Biochemist: The target is a response regulator from Bacteroidota. Which part of it does our nanobody face?

Structural biologist: A helix near the N-terminus, together with a later loop and the start of the helix that follows it.

Biochemist: Here is the target sequence: MKNSKKTILVIEDEDFISGLIAKSLREEGYNVIVTSDYKSSIKVIDTAIIDLIVSDVMLPYTGGLDIAEYVKNDARNKDVPVILVTGMDKDVISTTAINVTAILSKPFDMLELVDLVNNSLSRKPAKNEGTGQ

And the starting nanobody: EVQLVESGGGLVQPGGSLRLSCAASGRTSGVFAYGWFRQAPGQEREFVALIMAKDGSTDYSDSAKGRFTISRDNAKNTVYLQMNSLKPEDTGVYFCAAVDPRSVSEPYWGQGTQVTVSS

Structure prediction before any mutation:
């Protein structure tokens, strides 16, 4: 029974990557909105109901760290889970991204991303026999 | 270790059609998705279309929607891009890409095929 779908905002400037993420998440039953920059992302966050954010980390100002900080400081959206996907060293990112739900390193495993999204939305995951270790 | 060879480019008039082919070889059984990209001189490579290897579902850039169709022949390990209603803005080198699910941000690339739309 699904009276409404959860909506995921995917923030990724490479259309191929954002398309792959969106297709994979839509196959899981999510609504997906895709944006490619800070400004359009903030507009979506301010004007739509977003249940989770998947964001590429871009340093400096327009990256996913800035998105996570904006969401954390927004009373409406402070509890929205944020998953960062980054080419940066995880140790560096985890020191500065204390309020994000999870961090994935690029190159990333798509099944791992899908599992993180499902778990972050308290959705019961499919059996994870084929992921990771 | 996936190798991609594009073909089917050429010169075509505005409003015309072309079909591009991308022959894939090597370890293709692990490919998660294939894509087509294009690059005009002096510009960055831009996404055109993708097809998921598992279920054949597709996605398109705004500029390609309604005019281009990506498809795949699994038996031949070949991906196609049918391009209809071509415009001068479609001119560029078209590249095929293949993606491993464990490294989706690092595609394998072909060498490209030139498409020129000119009156």
């Amino acid at each position: 029974m699904k009276n409404s779908k959860k909506t995921i905002l995917v923030i990724e400037d490479e259309d191929f990557i954002s398309g792959l993420i969106a297709k994979s998440l839509r196959e899981e039953g999510y609504n997906v909105i895709v944006t490619s920059d800070y400004k359009s992302s903030i507009k979506v966050i301010d004007t739509a109901i977003i249940d989770l954010i998947v964001s590429d980390v871009m340093l400096p100002y327009t990256g996913g760290l800035d998105i996570a900080e904006y969401v954390k400081n927004d009373a409406r959206n402070k509890d929205v889970p944020v998953i960062l996907v980054t080419g940066m060293d995880k140790d560096v990112i985890s020191t500065t991204a204390i309020n994000v739900t999870a961090i994935l390193s690029k190159p990333f495993d798509m099944l791992e991303l899908v599992d993180l999204v499902n778990n972050s939305l308290s959705r019961k995951p499919a059996k994870n026999e084929g992921t990771g270790q | 270790e996936v190798q991609l060879v594009e073909s089917g480019g050429g010169l075509v008039q505005p409003g015309g059609s072309l079909r591009l082919s991308c022959a894939a070889s090597g370890r293709t059984s692990g490919v998660f998705a294939y894509g087509w990209f294009r690059q005009a001189p002096g510009q960055e490579r831009e996404f055109v279309a993708l097809i998921m290897a598992k279920d054949g579902s597709t996605d398109y850039s705004d500029s390609a929607k309604g005019r281009f169709t990506i498809s795949r022949d699994n038996a031949k390990n070949t991906v196609y891009l049918q391009m209809n209603s071509l415009k001068p803005e479609d001119t560029g080198v078209y590249f095929c890409a293949a993606v491993d699910p464990r490294s989706v941000s690092e595609p394998y690339w072909g060498q490209g095929t030139q498409v020129t739309v000119s009156s």

How are the swaps judged?

Structural biologist: All structures and outcomes are computed predictions, not laboratory measurements. Numbering is sequential along each chain, with no antibody scheme. Each round is compared with the baseline, the best design so far.

Biochemist: The first round makes V99L and V104K in CDR3. What happens?

Structural biologist: The pair is predicted to be severely damaging. Binder Val99 rests against target Phe16 and Leu20, and binder Val104 against target Phe108 and Met110. The variant cannot be placed reliably, so its contacts are unknown. Extra bulk or a charge among these hydrophobic groups could be responsible.

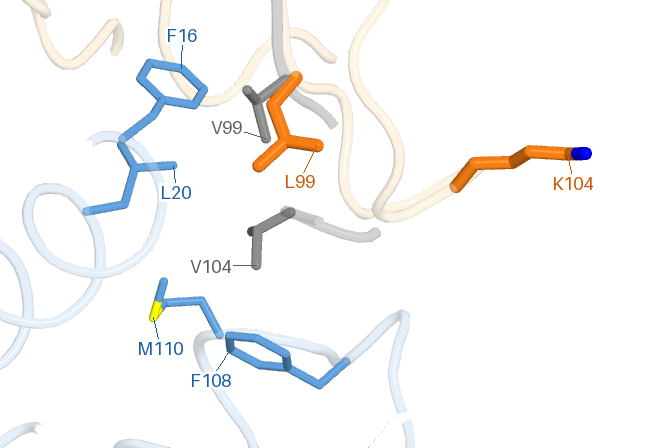
V99L and V104K overlaid on the baseline pose near target Phe16, Leu20, Phe108 and Met110, with old side chains gray, new ones orange and target residues blue. Throughout, dashed lines are the polar contacts of just the one model drawn; the text goes by what most predictions agree on, which may be fewer bonds.

Biochemist: What about A33R, in CDR1?

Structural biologist: It is predicted to be strongly deleterious. The alanine only grazes target Leu20, and with arginine no dependable complex emerges. A long, charged side chain probably fits poorly against this nonpolar helix face.

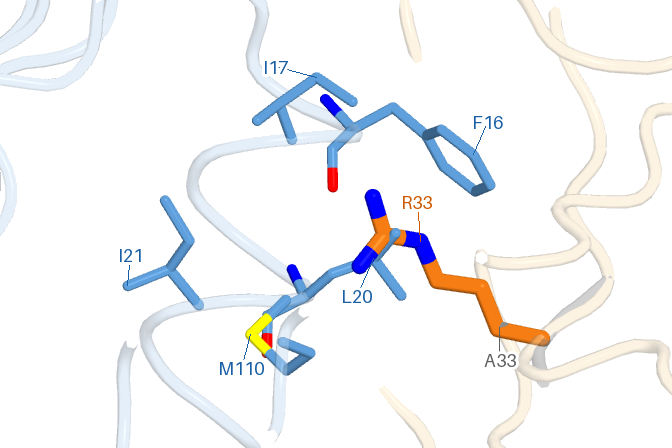
A33R overlaid on the baseline pose, with target Phe16, Ile17, Leu20, Ile21 and Met110.

Biochemist: And F32L, next door?

Structural biologist: That swap is predicted to be advantageous, and it enters the baseline. Phenylalanine lies against target Leu20 and Met110, while leucine here keeps only Met110. The contacts don't explain the gain, though a smaller hydrophobic group may settle more easily.

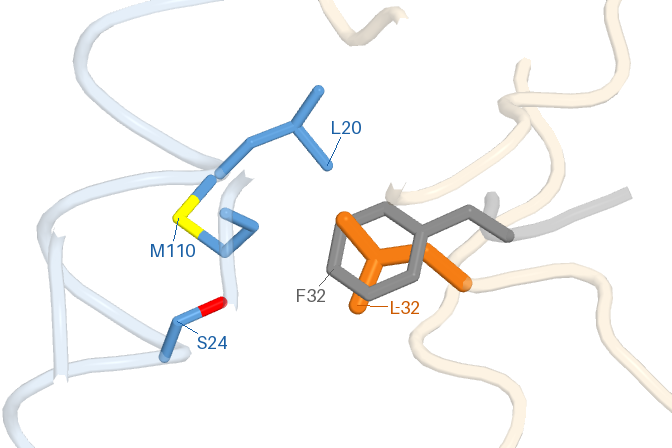
F32L beside target Leu20, Ser24 and Met110.

Biochemist: How do D55S in CDR2 and P101V in CDR3 fare together?

Structural biologist: They are predicted to be beneficial, and both are carried forward. Binder Asp55 sits near the similarly charged target Glu27, and serine replaces that likely repulsion with a hydrogen bond. Binder Val101 keeps proline's backbone hydrogen bond to target Met110 and adds nonpolar contact with target Leu111. Elsewhere, binder Ser57 recovers its starting hydrogen bond to target Lys23, and binder Arg102 forms a salt bridge with target Asp109. Neither swap can be credited alone.

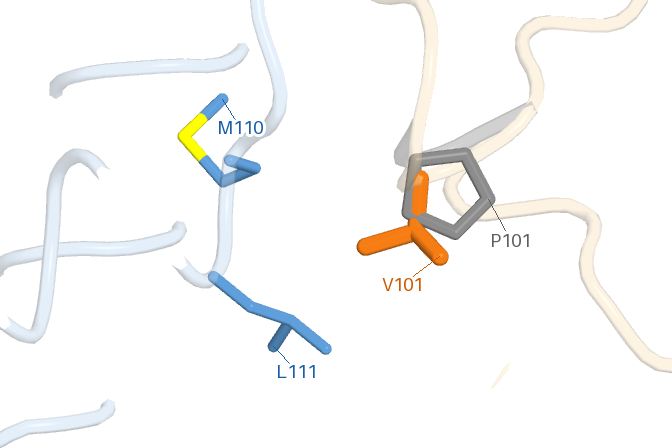
P101V with target Met110 and Leu111.

Biochemist: What does S57D do in CDR2?

Structural biologist: It is predicted to be neutral, so serine stays. Aspartate still touches target Lys23, but loses the hydrogen bond and sits close to target Glu27. Attraction to the lysine may offset those costs.

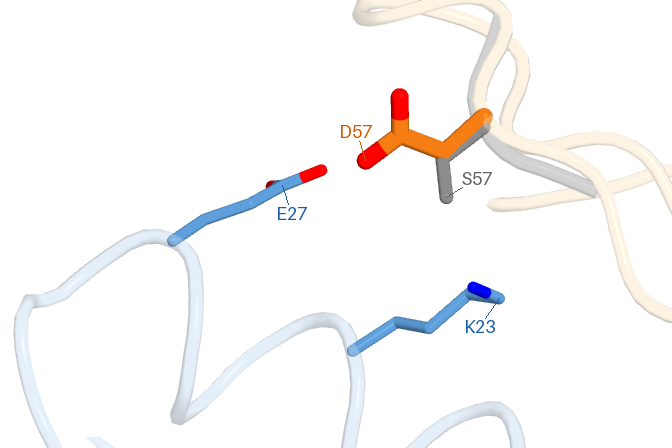
S57D near target Lys23 and Glu27.

Biochemist: Next is P107Y, in the binder's CDR3.

Structural biologist: This is predicted to be advantageous and joins the baseline. Proline hardly reaches target Phe16, whereas tyrosine lies against it, and binder Ala33 now settles onto target Leu20. The broad ring plausibly covers the phenylalanine more fully.

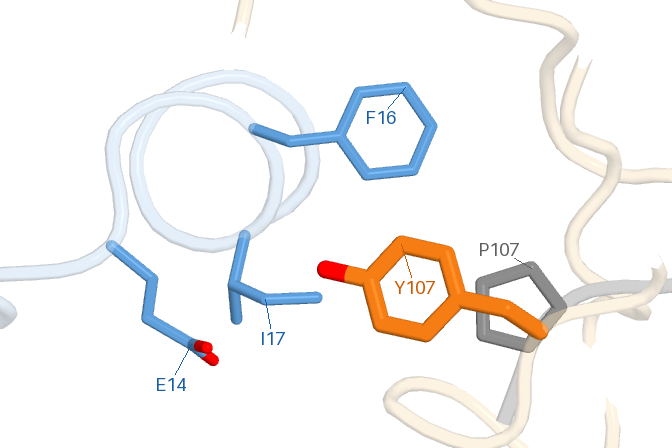
Binder P107Y with target Glu14, Phe16 and Ile17.

Biochemist: And T58D in CDR2 with S103T in CDR3?

Structural biologist: The combination is predicted to be tolerated, without a gain, and is not kept. Binder position 58 hydrogen bonds to target Lys23 through its backbone, which either residue can do. Binder Ser103 skims target Pro107 and Phe108, while threonine sits more firmly on that proline. Binder Tyr107 also reaches target Ile17, to no evident benefit.

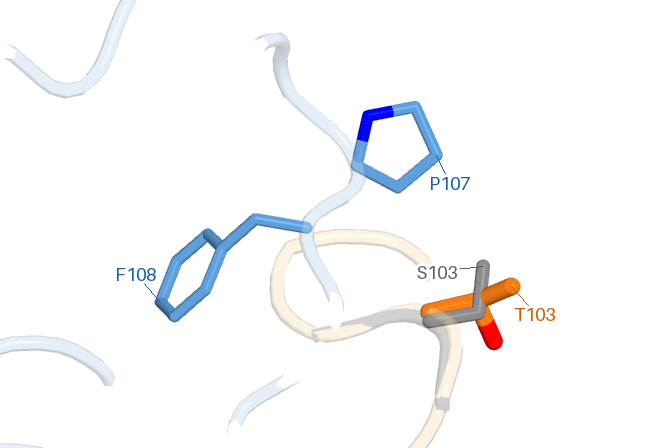
S103T beside target Pro107 and Phe108.

Biochemist: What comes of S105N with Y107S, both in CDR3?

Structural biologist: This round is predicted to be deleterious. Binder Ser105 contacts target Lys106, and asparagine extends to target Pro107 and Phe108 too. But binder Ser107 scarcely meets target Phe16, and binder Ala33 loses its contact with target Leu20. Losing the ring is a plausible cause, though either swap could contribute.

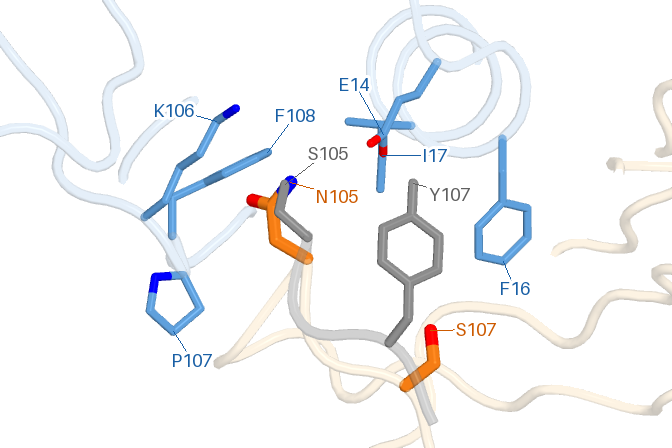
S105N and Y107S among target Phe16, Ile17, Lys106, Pro107 and Phe108.

Biochemist: How about S103G with Y107M?

Structural biologist: That pair is predicted to be damaging. Glycine gains a backbone hydrogen bond with target Phe108, methionine still touches target Phe16, and binder Arg102 leans against target Asp109. Yet binder Ala33 again slips from target Leu20. Methionine may be a poor substitute for a flat ring, or glycine may loosen the loop.

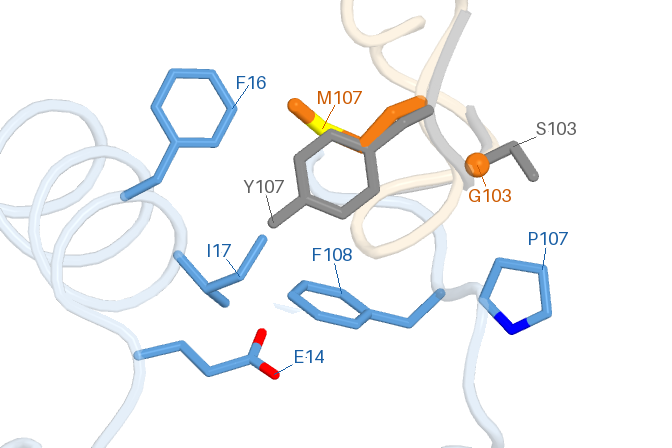
S103G and Y107M with target Phe16, Ile17, Pro107 and Phe108.

Biochemist: Then Y34F in CDR1, along with V99F?

Structural biologist: Together they are predicted to be highly deleterious. Binder position 34 loses its faint touch on target Phe16, while binder Phe99 meets target Phe16 and Leu20 as valine does. Binder Ser105 gains target Pro107, but binder Ala33, Phe47 and Leu50 lose target Leu20, Asp15 and Gly19, respectively. The larger residue may prop the binder off the helix, although the missing hydroxyl could matter too.

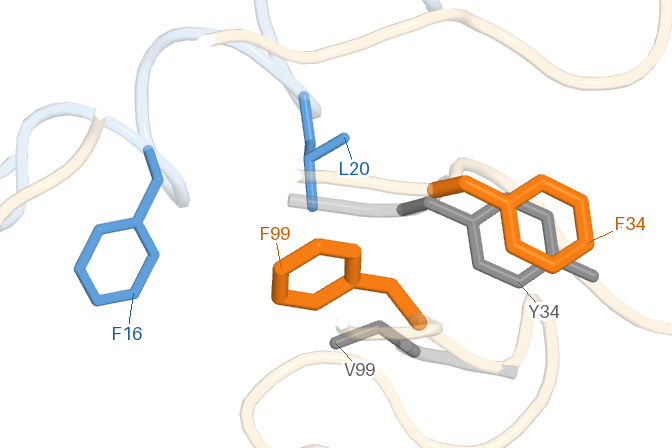
Y34F and V99F near target Phe16 and Leu20.

Biochemist: What does D59E give in CDR2?

Structural biologist: It is predicted to be neutral. Aspartate already lies against target Lys23, and the longer glutamate adds a salt bridge. The cost of shedding water and ordering flexible side chains may cancel that attraction. The baseline stands.

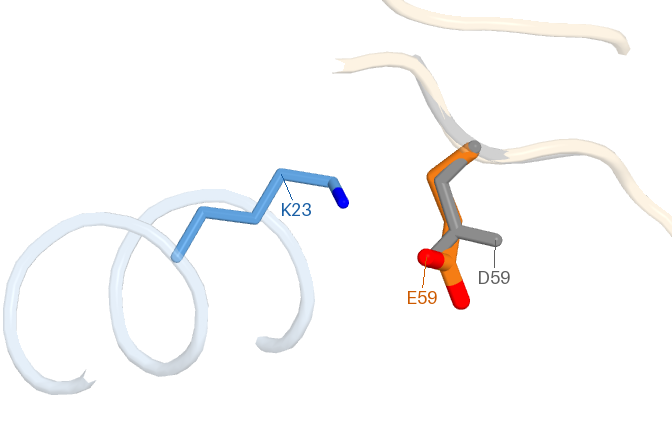
D59E beside target Lys23.

Biochemist: How does A33R fare on the present baseline?

Structural biologist: Again it is predicted to be severely damaging. Alanine now sits snugly on target Leu20, and the arginine variant has no trustworthy placement. The same result in two backgrounds suggests that this spot cannot accommodate arginine's size, its charge, or both.

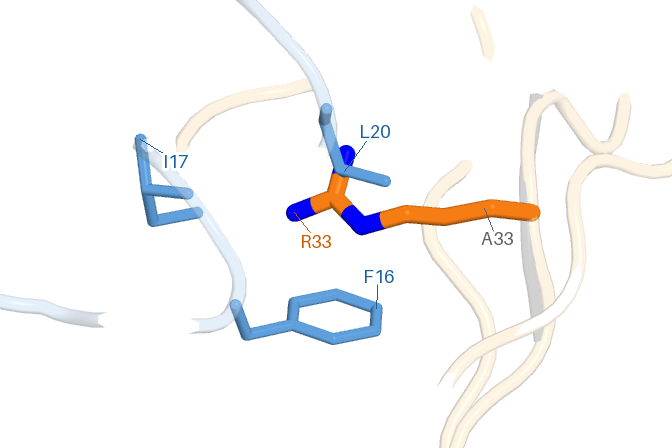
A33R superimposed on the baseline pose, with target Phe16, Ile17 and Leu20.

Biochemist: And D59L?

Structural biologist: Leucine is predicted to be tolerated, but brings no improvement and is not adopted. It gives up aspartate's close contact with target Lys23, merely brushing that residue and target Asp15 and Gly19. With glutamate also neutral, charge at this position seems to matter little.

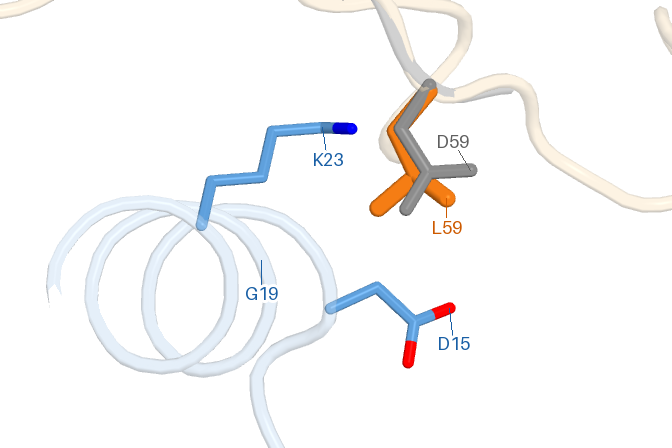
D59L near target Asp15, Gly19 and Lys23.

Biochemist: What about S105L?

Structural biologist: The swap is predicted to be deleterious. Leucine keeps serine's contact with target Lys106 and adds target Ile17, Pro107 and Phe108, but binder Ala33 parts from target Leu20. Added bulk here may shift the fit elsewhere.

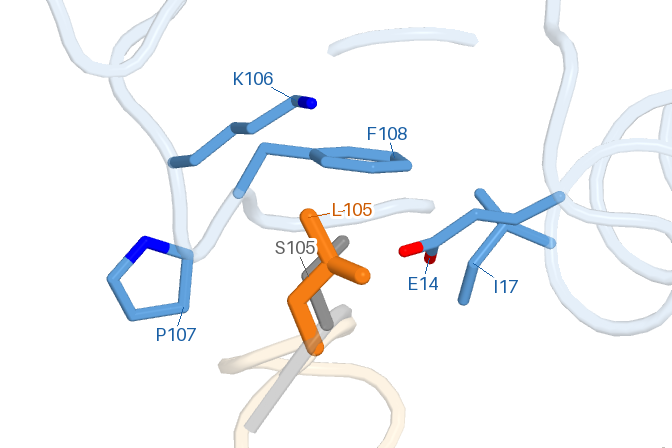
S105L among target Glu14, Ile17, Lys106, Pro107 and Phe108.

Biochemist: What happens with A33F?

Structural biologist: It is predicted to be strongly damaging. The ring reaches target Phe16 as well as Leu20, and binder Arg102 and Ser105 gain contact with target Asp109 and Pro107, respectively. However, binder Leu32 loses target Leu20 and Met110, both of which it touches in this baseline, and binder Phe47 loses target Asp15. Since an uncharged residue also fares badly, size is the likely problem.

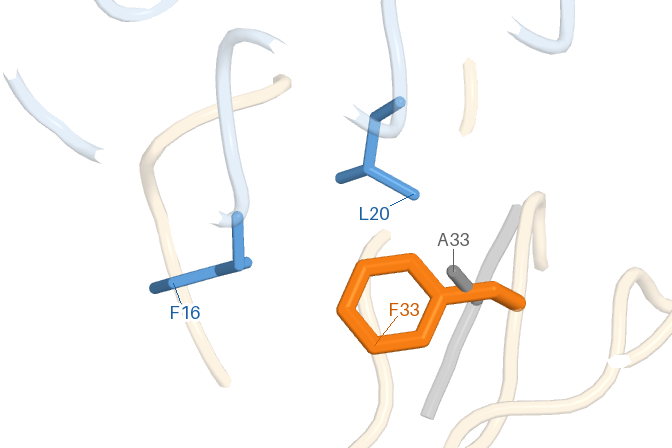
A33F with target Phe16 and Leu20.

Biochemist: And V99L combined with V104F?

Structural biologist: This pair is predicted to be highly deleterious. In the baseline, binder Val99 meets target Phe16 and Leu20, while binder Val104 nestles among target Ile17, Phe108 and Met110, with a backbone hydrogen bond to that Phe108. The variant gives no reliable arrangement to inspect. Both replacements are hydrophobic, so crowding is a reasonable guess, but neither is tested alone.

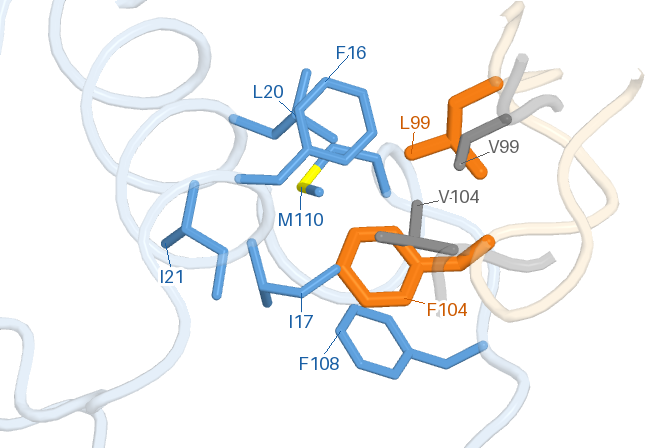
V99L and V104F overlaid on the baseline pose, with target Phe16, Ile17, Leu20, Phe108 and Met110.

Biochemist: How does S105V do?

Structural biologist: It is predicted to be damaging. Valine retains target Lys106 and adds target Ile17 and Pro107, so the contacts don't explain the decline. Every replacement tried here is larger than serine and touches more of the target without helping, which suggests that a small residue suits the position.

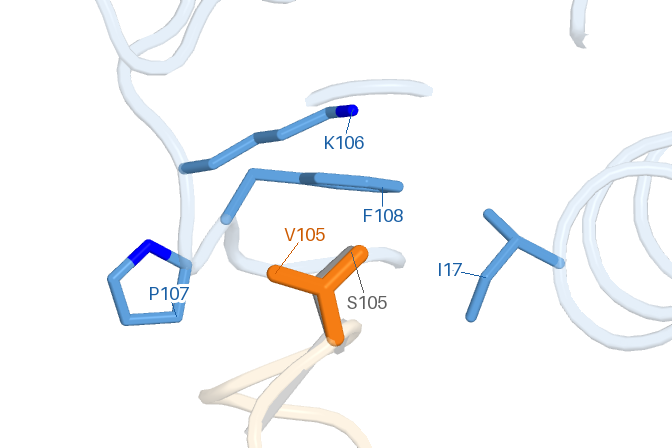
S105V beside target Ile17, Lys106, Pro107 and Phe108.

Biochemist: Which design comes out best overall?

Structural biologist: The one carrying F32L, D55S, P101V and P107Y. Together they are predicted to be strongly advantageous over the start, and the interface is modelled with confidence.

Its sequence is: EVQLVESGGGLVQPGGSLRLSCAASGRTSGVLAYGWFRQAPGQEREFVALIMAKSGSTDYSDSAKGRFTISRDNAKNTVYLQMNSLKPEDTGVYFCAAVDVRSVSEYYWGQGTQVTVSS

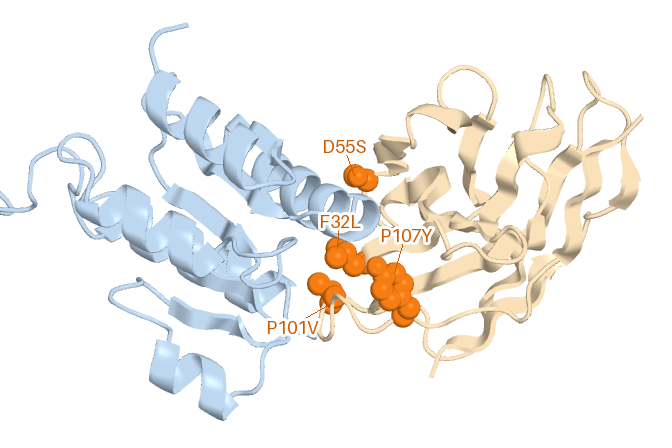
The final complex, with the target pale blue, the binder pale orange and the side chains that differ from the start as orange spheres.

Biochemist: So what does this target want from a binder?

Structural biologist: The predictions favor closely fitted hydrophobic cover over target Phe16, Leu20 and Met110. Binder Phe37, Phe47, Leu50, Val99 and Tyr107 surround that phenylalanine, with an aromatic ring preferred at 107. Binder Leu32 and the small Ala33 meet target Leu20, while binder Val101 and Val104 combine compact nonpolar side chains with backbone hydrogen bonds to target Met110 and Phe108.

At the polar edges, the favored design has binder Ser55 and Ser57 hydrogen bonding to target Glu27 and Lys23, and binder Arg102 paired with target Asp109. Binder positions 57 to 59 accept the swaps tried without improving.

The predictions argue against bulk at binder position 33 and anything larger than serine at 105. On the evidence of paired swaps only, they also discourage enlarging binder Val99 or Val104, or leaving an acid at 55. They favor side chains that fit without disturbing their neighbors over those that simply touch more of the target.